The target was precorrin-2 dehydrogenase from Paenibacillus, an enzyme of siroheme biosynthesis. The site lay mostly in the N-terminal part of its sequence, on a surface assembled from loops, strands and the ends of helices.

Target sequence: MRTLYPMMADIAGRPCLIVGGGTVAERKAAGLLDAGAAVTVVSPDVTPRIAAWAAEGRLSHISRAYESADGEGMALVFAATDRPDVNERVHADATSRGQPVNVADRPELCSFVVPAVWRRGHLLVAVSTSGTSPMASARIRDRIEAAIGDGIDAFLEFADEYRRLVQARVPDPARRKELLGRLFADEALELVRAGRWDSMRARLLAGLEGGTRMPSAARSGEEREGGEALAQPDTEGSE

Starting design, a helical minibinder of 73 residues: MLTDKELKEKLFEVARKEAGDKFSPPVEERAESYFKFFLKNRKVGAFKKLPEEKQLELAKKRMKRFVEVYKRQ

Folding the sequences together gives this model.
Amino acid sequence: MRTLYPMMADIAGRPCLIVGGGTVAERKAAGLLDAGAAVTVVSPDVTPRIAAWAAEGRLSHISRAYESADGEGMALVFAATDRPDVNERVHADATSRGQPVNVADRPELCSFVVPAVWRRGHLLVAVSTSGTSPMASARIRDRIEAAIGDGIDAFLEFADEYRRLVQARVPDPARRKELLGRLFADEALELVRAGRWDSMRARLLAGLEGGTRMPSAARSGEEREGGEALAQPDTEGSE
Amino acid sequence: MLTDKELKEKLFEVARKEAGDKFSPPVEERAESYFKFFLKNRKVGAFKKLPEEKQLELAKKRMKRFVEVYKRQ
């Protein structure tokens, strides 16, 4: 069993290659687009959804068979065809360039895996069983999501605001440490899970006693409406 | 027909407008990567067949989307 090094990669704006145009390629493309990558799909034919993305300019579709030069300069490479000979060639090319490569259904050819993920606001939870059981990874991810609850996004936004307020209003470093510690007391996460963190939020704000009311309580950052939830990838992600 | 420099200026105008005061060297580097991607993409596939005006319109949407995703970090 391989020991994998876990990391969160910032691939926004980075070029990524997917070889293949079926439903596996579509799922990989969706995940990469959610992360802001510059995605190129090379395949003679593609699903209607990939075609729609290409027509909208969200990704590039090259309608032909894979050629070795297609991988030049790519930060990540995915081989997701139904042709084992093509997938092995994509793997060999990427390996010769020192590029991270994932080959669908071939964990022994993968130099990286795509875990089961749950995204909620700034929270990213990734679960990997090192390619042994994608279904187990997805089930564990779902149990973590249920244990934490949907309120975690609003809580994390509040936590950031609370930290700034404590730093701005409380001159004593020991007092700041004490106040910041209250934010992550075990009971706070239980209140988030139960959907009742609002009472904890109110208590923390009241404890600051600063005279005037907070200028903008619980203001969310760039996600003011909260309506731009990224599509969650299915449990399809093959490790 | 716009030059590569003119196309770059139009796309970067969108990136700067969307990023505002967060237009930093890391954002600029990624915007450059998107511009290089656009230059390659306009020569291939279905995107090649679009008029330059449409290509640019779609590339502006892509650039805006990239900056929106980046700002959430």

All structures and binding changes described here were computed, not measured in the lab. Each candidate carried one mutation on the parent, meaning the best design up to that point.

The first candidate, Y70M, was predicted to bind about as well as the parent. It exchanged an aromatic ring on the binder's third helix for a flexible thioether. Neither design could be placed reliably on the target, so there were no contacts to compare, and the starting design remained the parent.

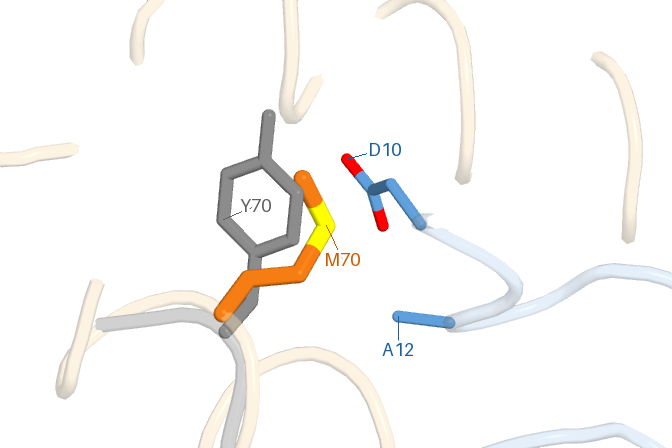
Y70M with target Asp10 and Ala12, showing the old side chain in gray, the new one in orange and the target's residues in blue. Throughout, dashed lines are the polar contacts of just the one model drawn; the discussion ignores those that don't recur across predictions.

The model suggested that E68N had no appreciable effect on recognition of the target. Removing this negative charge from the third helix left the binder's placement uncertain, and the mutation was not kept.

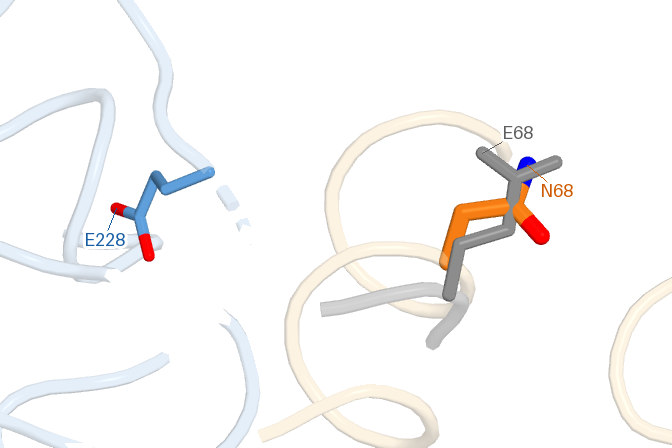
E68N on the binder, with target Glu228.

Given R72E, the candidate was expected to roughly equal the parent in binding. This charge reversal near the binder's C-terminus produced no settled binding mode either, and Arg72 stayed.

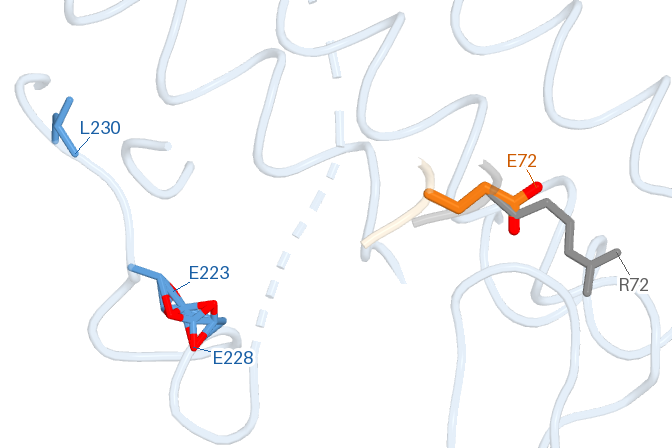
R72E with target Glu223, Glu228 and Leu230.

Against the parent, F37Y came out weaker in predicted binding. It added a hydroxyl to a ring on the binder's second helix, which generally makes the ring costlier to bury. With neither complex dependably modelled, I could not tie the loss to any contact.

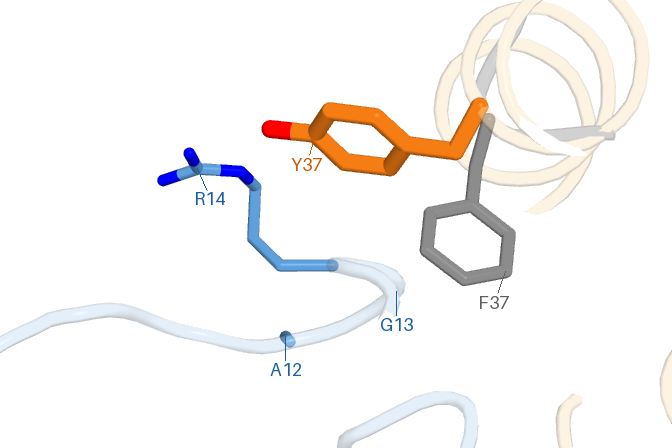
F37Y with target Ala12, Gly13 and Arg14, the old binder laid onto the new pose.

The model suggested that F66I greatly enhanced recognition of the target. Where the parent had no well-defined placement, this candidate did, with Ile66 on its third helix resting against target Ala12 and Gly13. Those loop residues offer little beyond a methyl group and backbone, so a partner has to come close. My reading was that the compact, branched isoleucine allowed an approach that the phenyl ring had obstructed. This candidate became the parent.

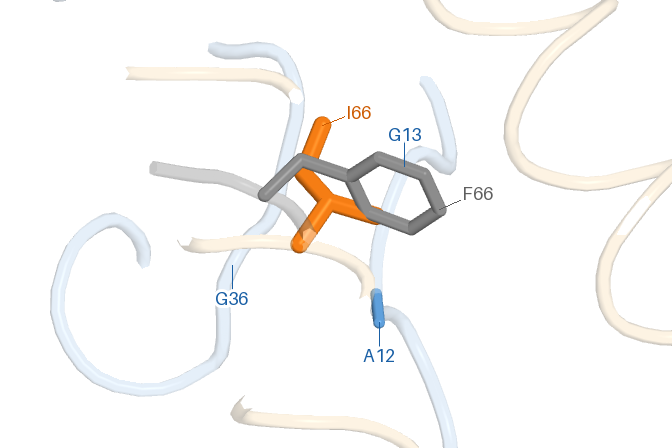
F66I with target Ala12, Gly13 and Gly36.

With Y70M tried again, now alongside Ile66, the candidate was expected to surpass the parent in binding. Binder Tyr70 had lain against target Asp10, whereas Met70 settled on target Ala12, a plausible match between two nonpolar side chains. Binder Val69 also reached that alanine, and binder Arg65 gained a salt bridge to target Asp34, while binder Arg62 lost its hydrogen bond to the backbone of target Ala37. The same mutation had made no difference earlier, probably because the helix had to be seated before this position could matter. Met70 was carried forward.

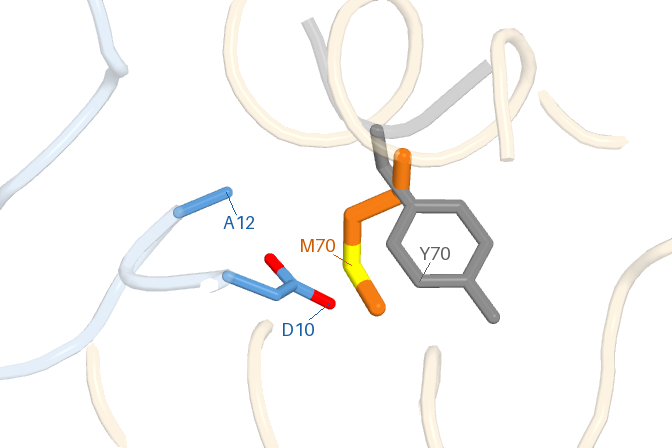
Y70M with target Asp10 and Ala12.

Compared with this new parent, Y34L was predicted to bind far more weakly. Tyr34, on the binder's second helix, had only grazed target Gly13 and Ala38, and leucine actually made firmer contact with the glycine. Elsewhere, binder Arg65 lost both its salt bridge to target Asp34 and its hydrogen bond to that residue's backbone, and binder Arg62 moved from target Arg58 back to the backbone of target Ala37. These changes on the third helix suggested that the tyrosine helped set how the whole binder sat.

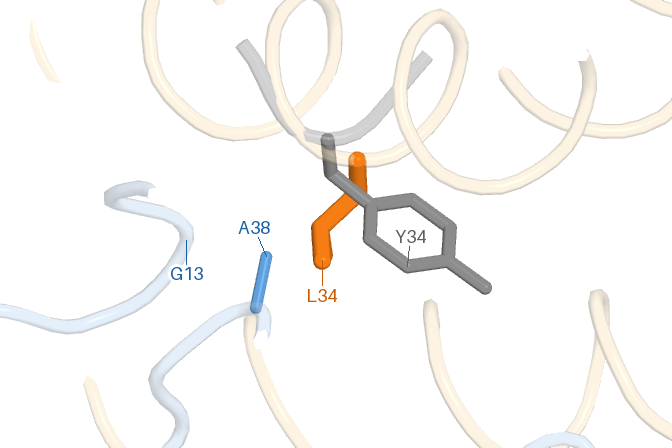
Y34L with target Gly13 and Ala38.

According to the model, L50K left recognition essentially unchanged. Leucine and lysine in this binder loop both just brushed target Ala55, as one might expect of a tolerant position at the rim. The salt bridge from binder Arg65 to target Asp34 disappeared at no evident cost, which made me wary of blaming other losses on that bridge alone. The parent was retained.

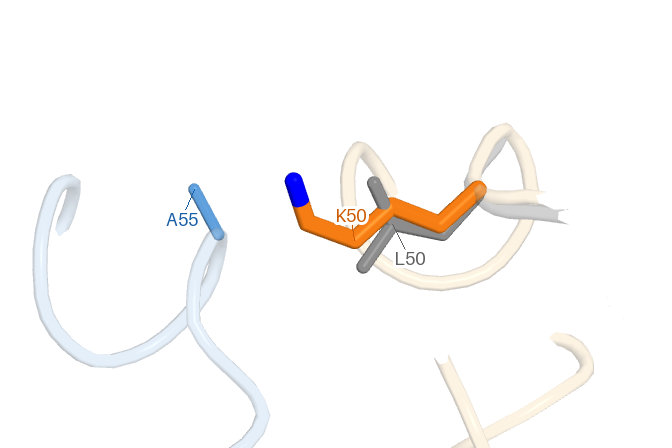
L50K with target Ala55.

Given Y34F, the candidate was expected to fall far short of the parent in binding. Phenylalanine kept the light contact with target Gly13 but not the one with Ala38. Binder Arg62 again shifted to the backbone of target Ala37, the Arg65 salt bridge went, and binder Val69 came away from target Ala35. Both replacements for Tyr34 lacked its hydroxyl, and keeping the ring was not enough, so I inferred that the hydroxyl mattered. The contacts did not reveal a partner for it.

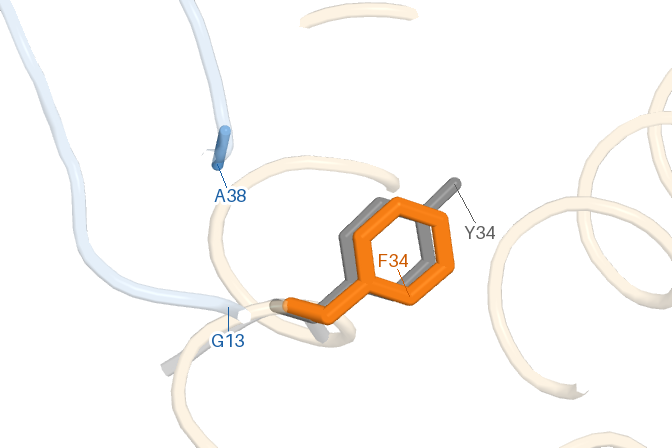
Y34F with target Gly13 and Ala38.

Set against the parent, S33T was much weaker in computed binding. Ser33, on the binder's second helix, had made a hydrogen bond to the backbone of target Gly13. Threonine lost that bond and merely skimmed target Gly13, Arg14 and Pro15, and the binder's Arg65 salt bridge was absent too. Threonine still has a hydroxyl, but its extra methyl restricts its orientation in a helix and may have kept it from pointing into the loop.

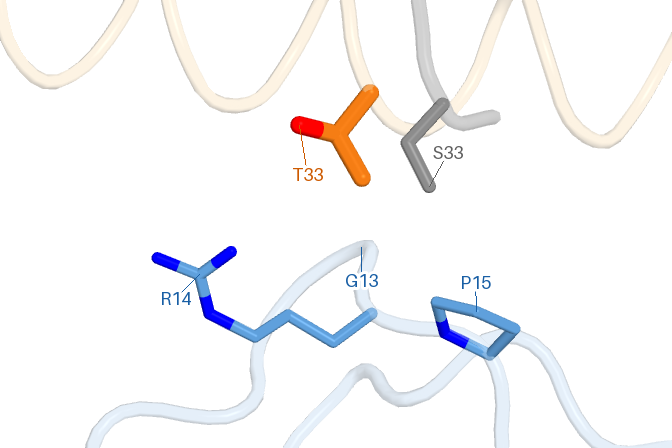
S33T with target Gly13, Arg14 and Pro15.

The model suggested that F47G severely hindered recognition. Phe47, in the loop between the binder's second and third helices, had covered target Glu56 and Gly57, and without it the binder could no longer be placed with any certainty. A glycine just past the end of a target helix leaves backbone exposed for a flat ring to lie on. The mutation removed that ring and probably loosened the binder's loop as well.

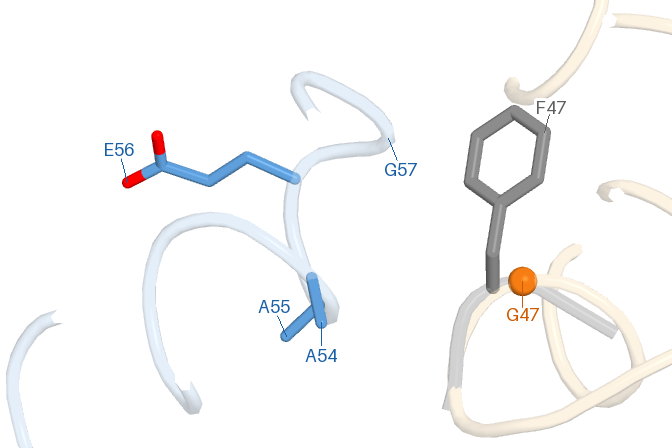
F47G with target Ala54, Ala55, Glu56 and Gly57, the variant laid onto the earlier design's pose.

With N41W, the candidate was expected to bind far less well than the parent. Asn41, on the binder's second helix, had both nestled against target Ser60 and hydrogen-bonded to it, whereas the tryptophan variant had no trustworthy binding mode. A small amide suits a serine on a strand, and the indole was presumably too bulky to take its place.

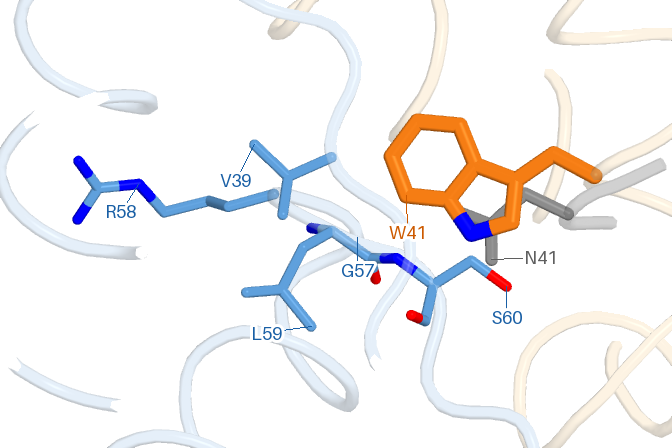
N41W with target Val39, Gly57, Arg58, Leu59 and Ser60.

Relative to the parent, R62N was predicted to bind more strongly. Arg62, on the binder's third helix, had held its positive charge close to target Arg58. The neutral asparagine removed that pairing and formed a hydrogen bond to the backbone of target Gly57, and either change could have accounted for the gain.

The rest of the helix adjusted as well. Binder Arg72 gained a backbone hydrogen bond with target His122, binder Val69 lost its packing against target Ala12, and binder Arg65 gave up its bond to the backbone of target Asp34 and came near target Arg58. Some like-charge proximity therefore remained, but Asn62 was carried forward with Ile66 and Met70.

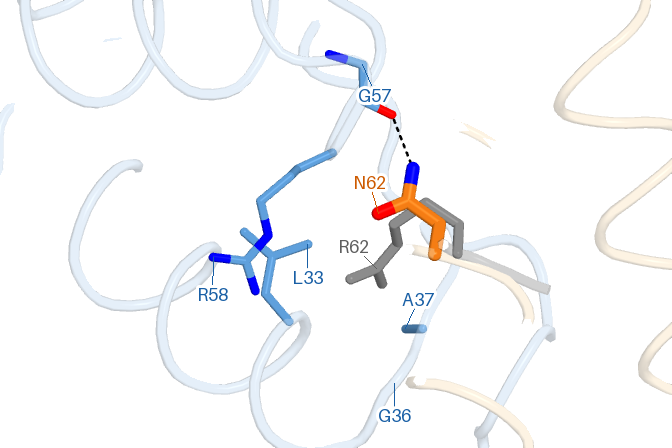
R62N with target Leu33, Gly36, Ala37, Gly57 and Arg58.

The model indicated that V69I did little to recognition. Val69, on the binder's third helix, had sat against target Ala35, while the larger isoleucine made only glancing contact with target Ala12, Asp34, Ala35 and Gly36. Binder Arg65 recovered its bond to the backbone of target Asp34, but binder Met70 eased off target Ala12. These changes may have cancelled, and valine stayed.

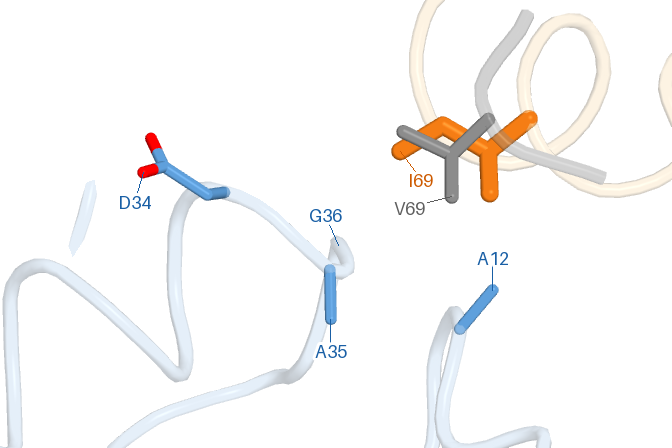
V69I with target Ala12, Asp34, Ala35 and Gly36.

Given K71L, the candidate was expected to bind on a par with the parent. Lys71, on the binder's third helix, had scarcely reached target His122, and leucine found no consistent partner, so the added hydrophobic surface apparently had nothing to bury against. Binder Met70 again lost its packing with target Ala12, which suggested that this contact alone did not explain the earlier benefit of Y70M. The mutation was not kept.

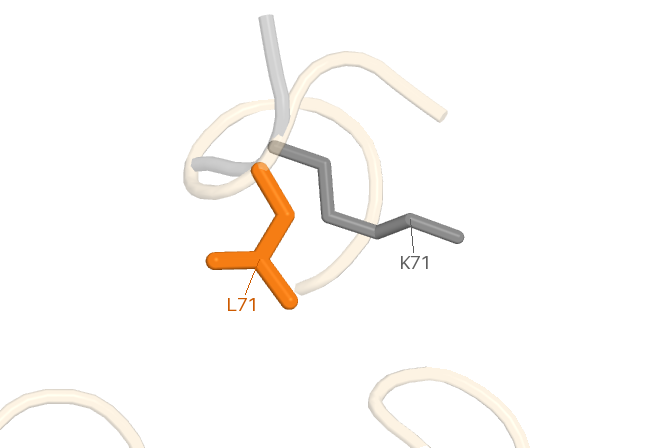
K71L on the binder, with no target residue close enough to be drawn.

Against the parent, R30N was weaker in predicted binding. Arg30, on the binder's second helix, had formed a salt bridge with target Asp10, hydrogen-bonded to the backbone of target Asp10 and Ala12, and lain along target Asp10 and Arg14 despite the latter's like charge. Asparagine still bonded to Asp10 and the Ala12 backbone, and it leaned on that alanine. New contacts also appeared, from binder Tyr34, Asn62 and Ile66 to target Gly13, Arg58 and Gly36, respectively. They apparently did not make up for the arginine's charge and reach.

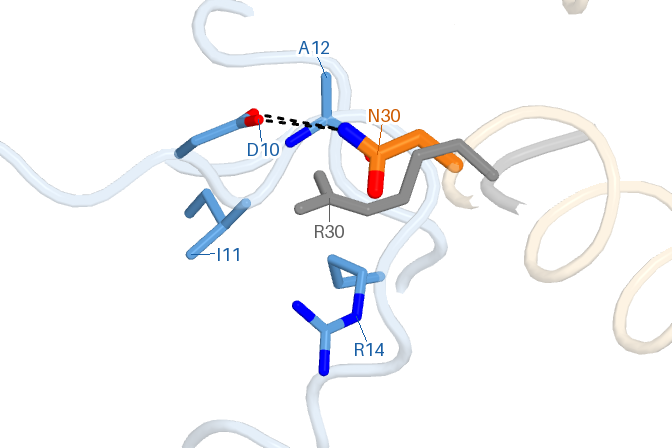
R30N with target Asp10, Ile11, Ala12 and Arg14.

The best design overall was F66I/Y70M/R62N, which was predicted to bind far better than the starting design.

Its sequence: MLTDKELKEKLFEVARKEAGDKFSPPVEERAESYFKFFLKNRKVGAFKKLPEEKQLELAKKNMKRIVEVMKRQ

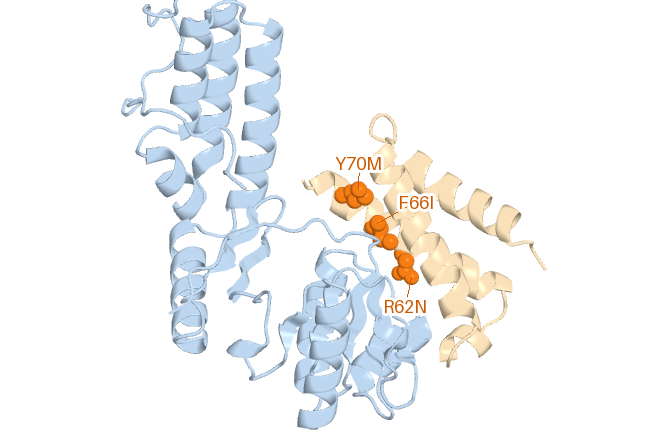
The whole final complex, with the target in pale blue, the binder in pale orange and the side chains that differ from the start as orange spheres.

Taken together, the predictions favored a binder that fitted closely against the target's alanines and glycines and made hydrogen bonds to its exposed backbone. On the binder's second helix, that meant a long, positive Arg30 for target Asp10, a small Ser33 hydroxyl for the backbone of target Gly13, and a compact Asn41 amide for target Ser60. Tyrosine was strongly preferred to leucine or phenylalanine at binder position 34, despite its slight contact. Binder Phe37 lay across target Ala38, Val39, Leu59 and Ser60, while binder Ala46, Phe47 and Leu58 covered target Ala55 to Gly57.

On the binder's third helix, the predictions favored a neutral, polar Asn62 beside target Gly57 and Arg58, and nonaromatic, hydrophobic Ile66 and Met70 over the loop around target Ala12, with Ile66 bringing the largest gain. Binder Arg65, Val69 and Arg72 completed that face against target Arg58, Ala35 and His122, respectively. The things to avoid in the binder, by the same predictions, were the original aromatic rings at 66 and 70, arginine at 62, added bulk at 33 or 41, a short neutral side chain at 30, and loss of the Tyr34 hydroxyl or the Phe47 ring.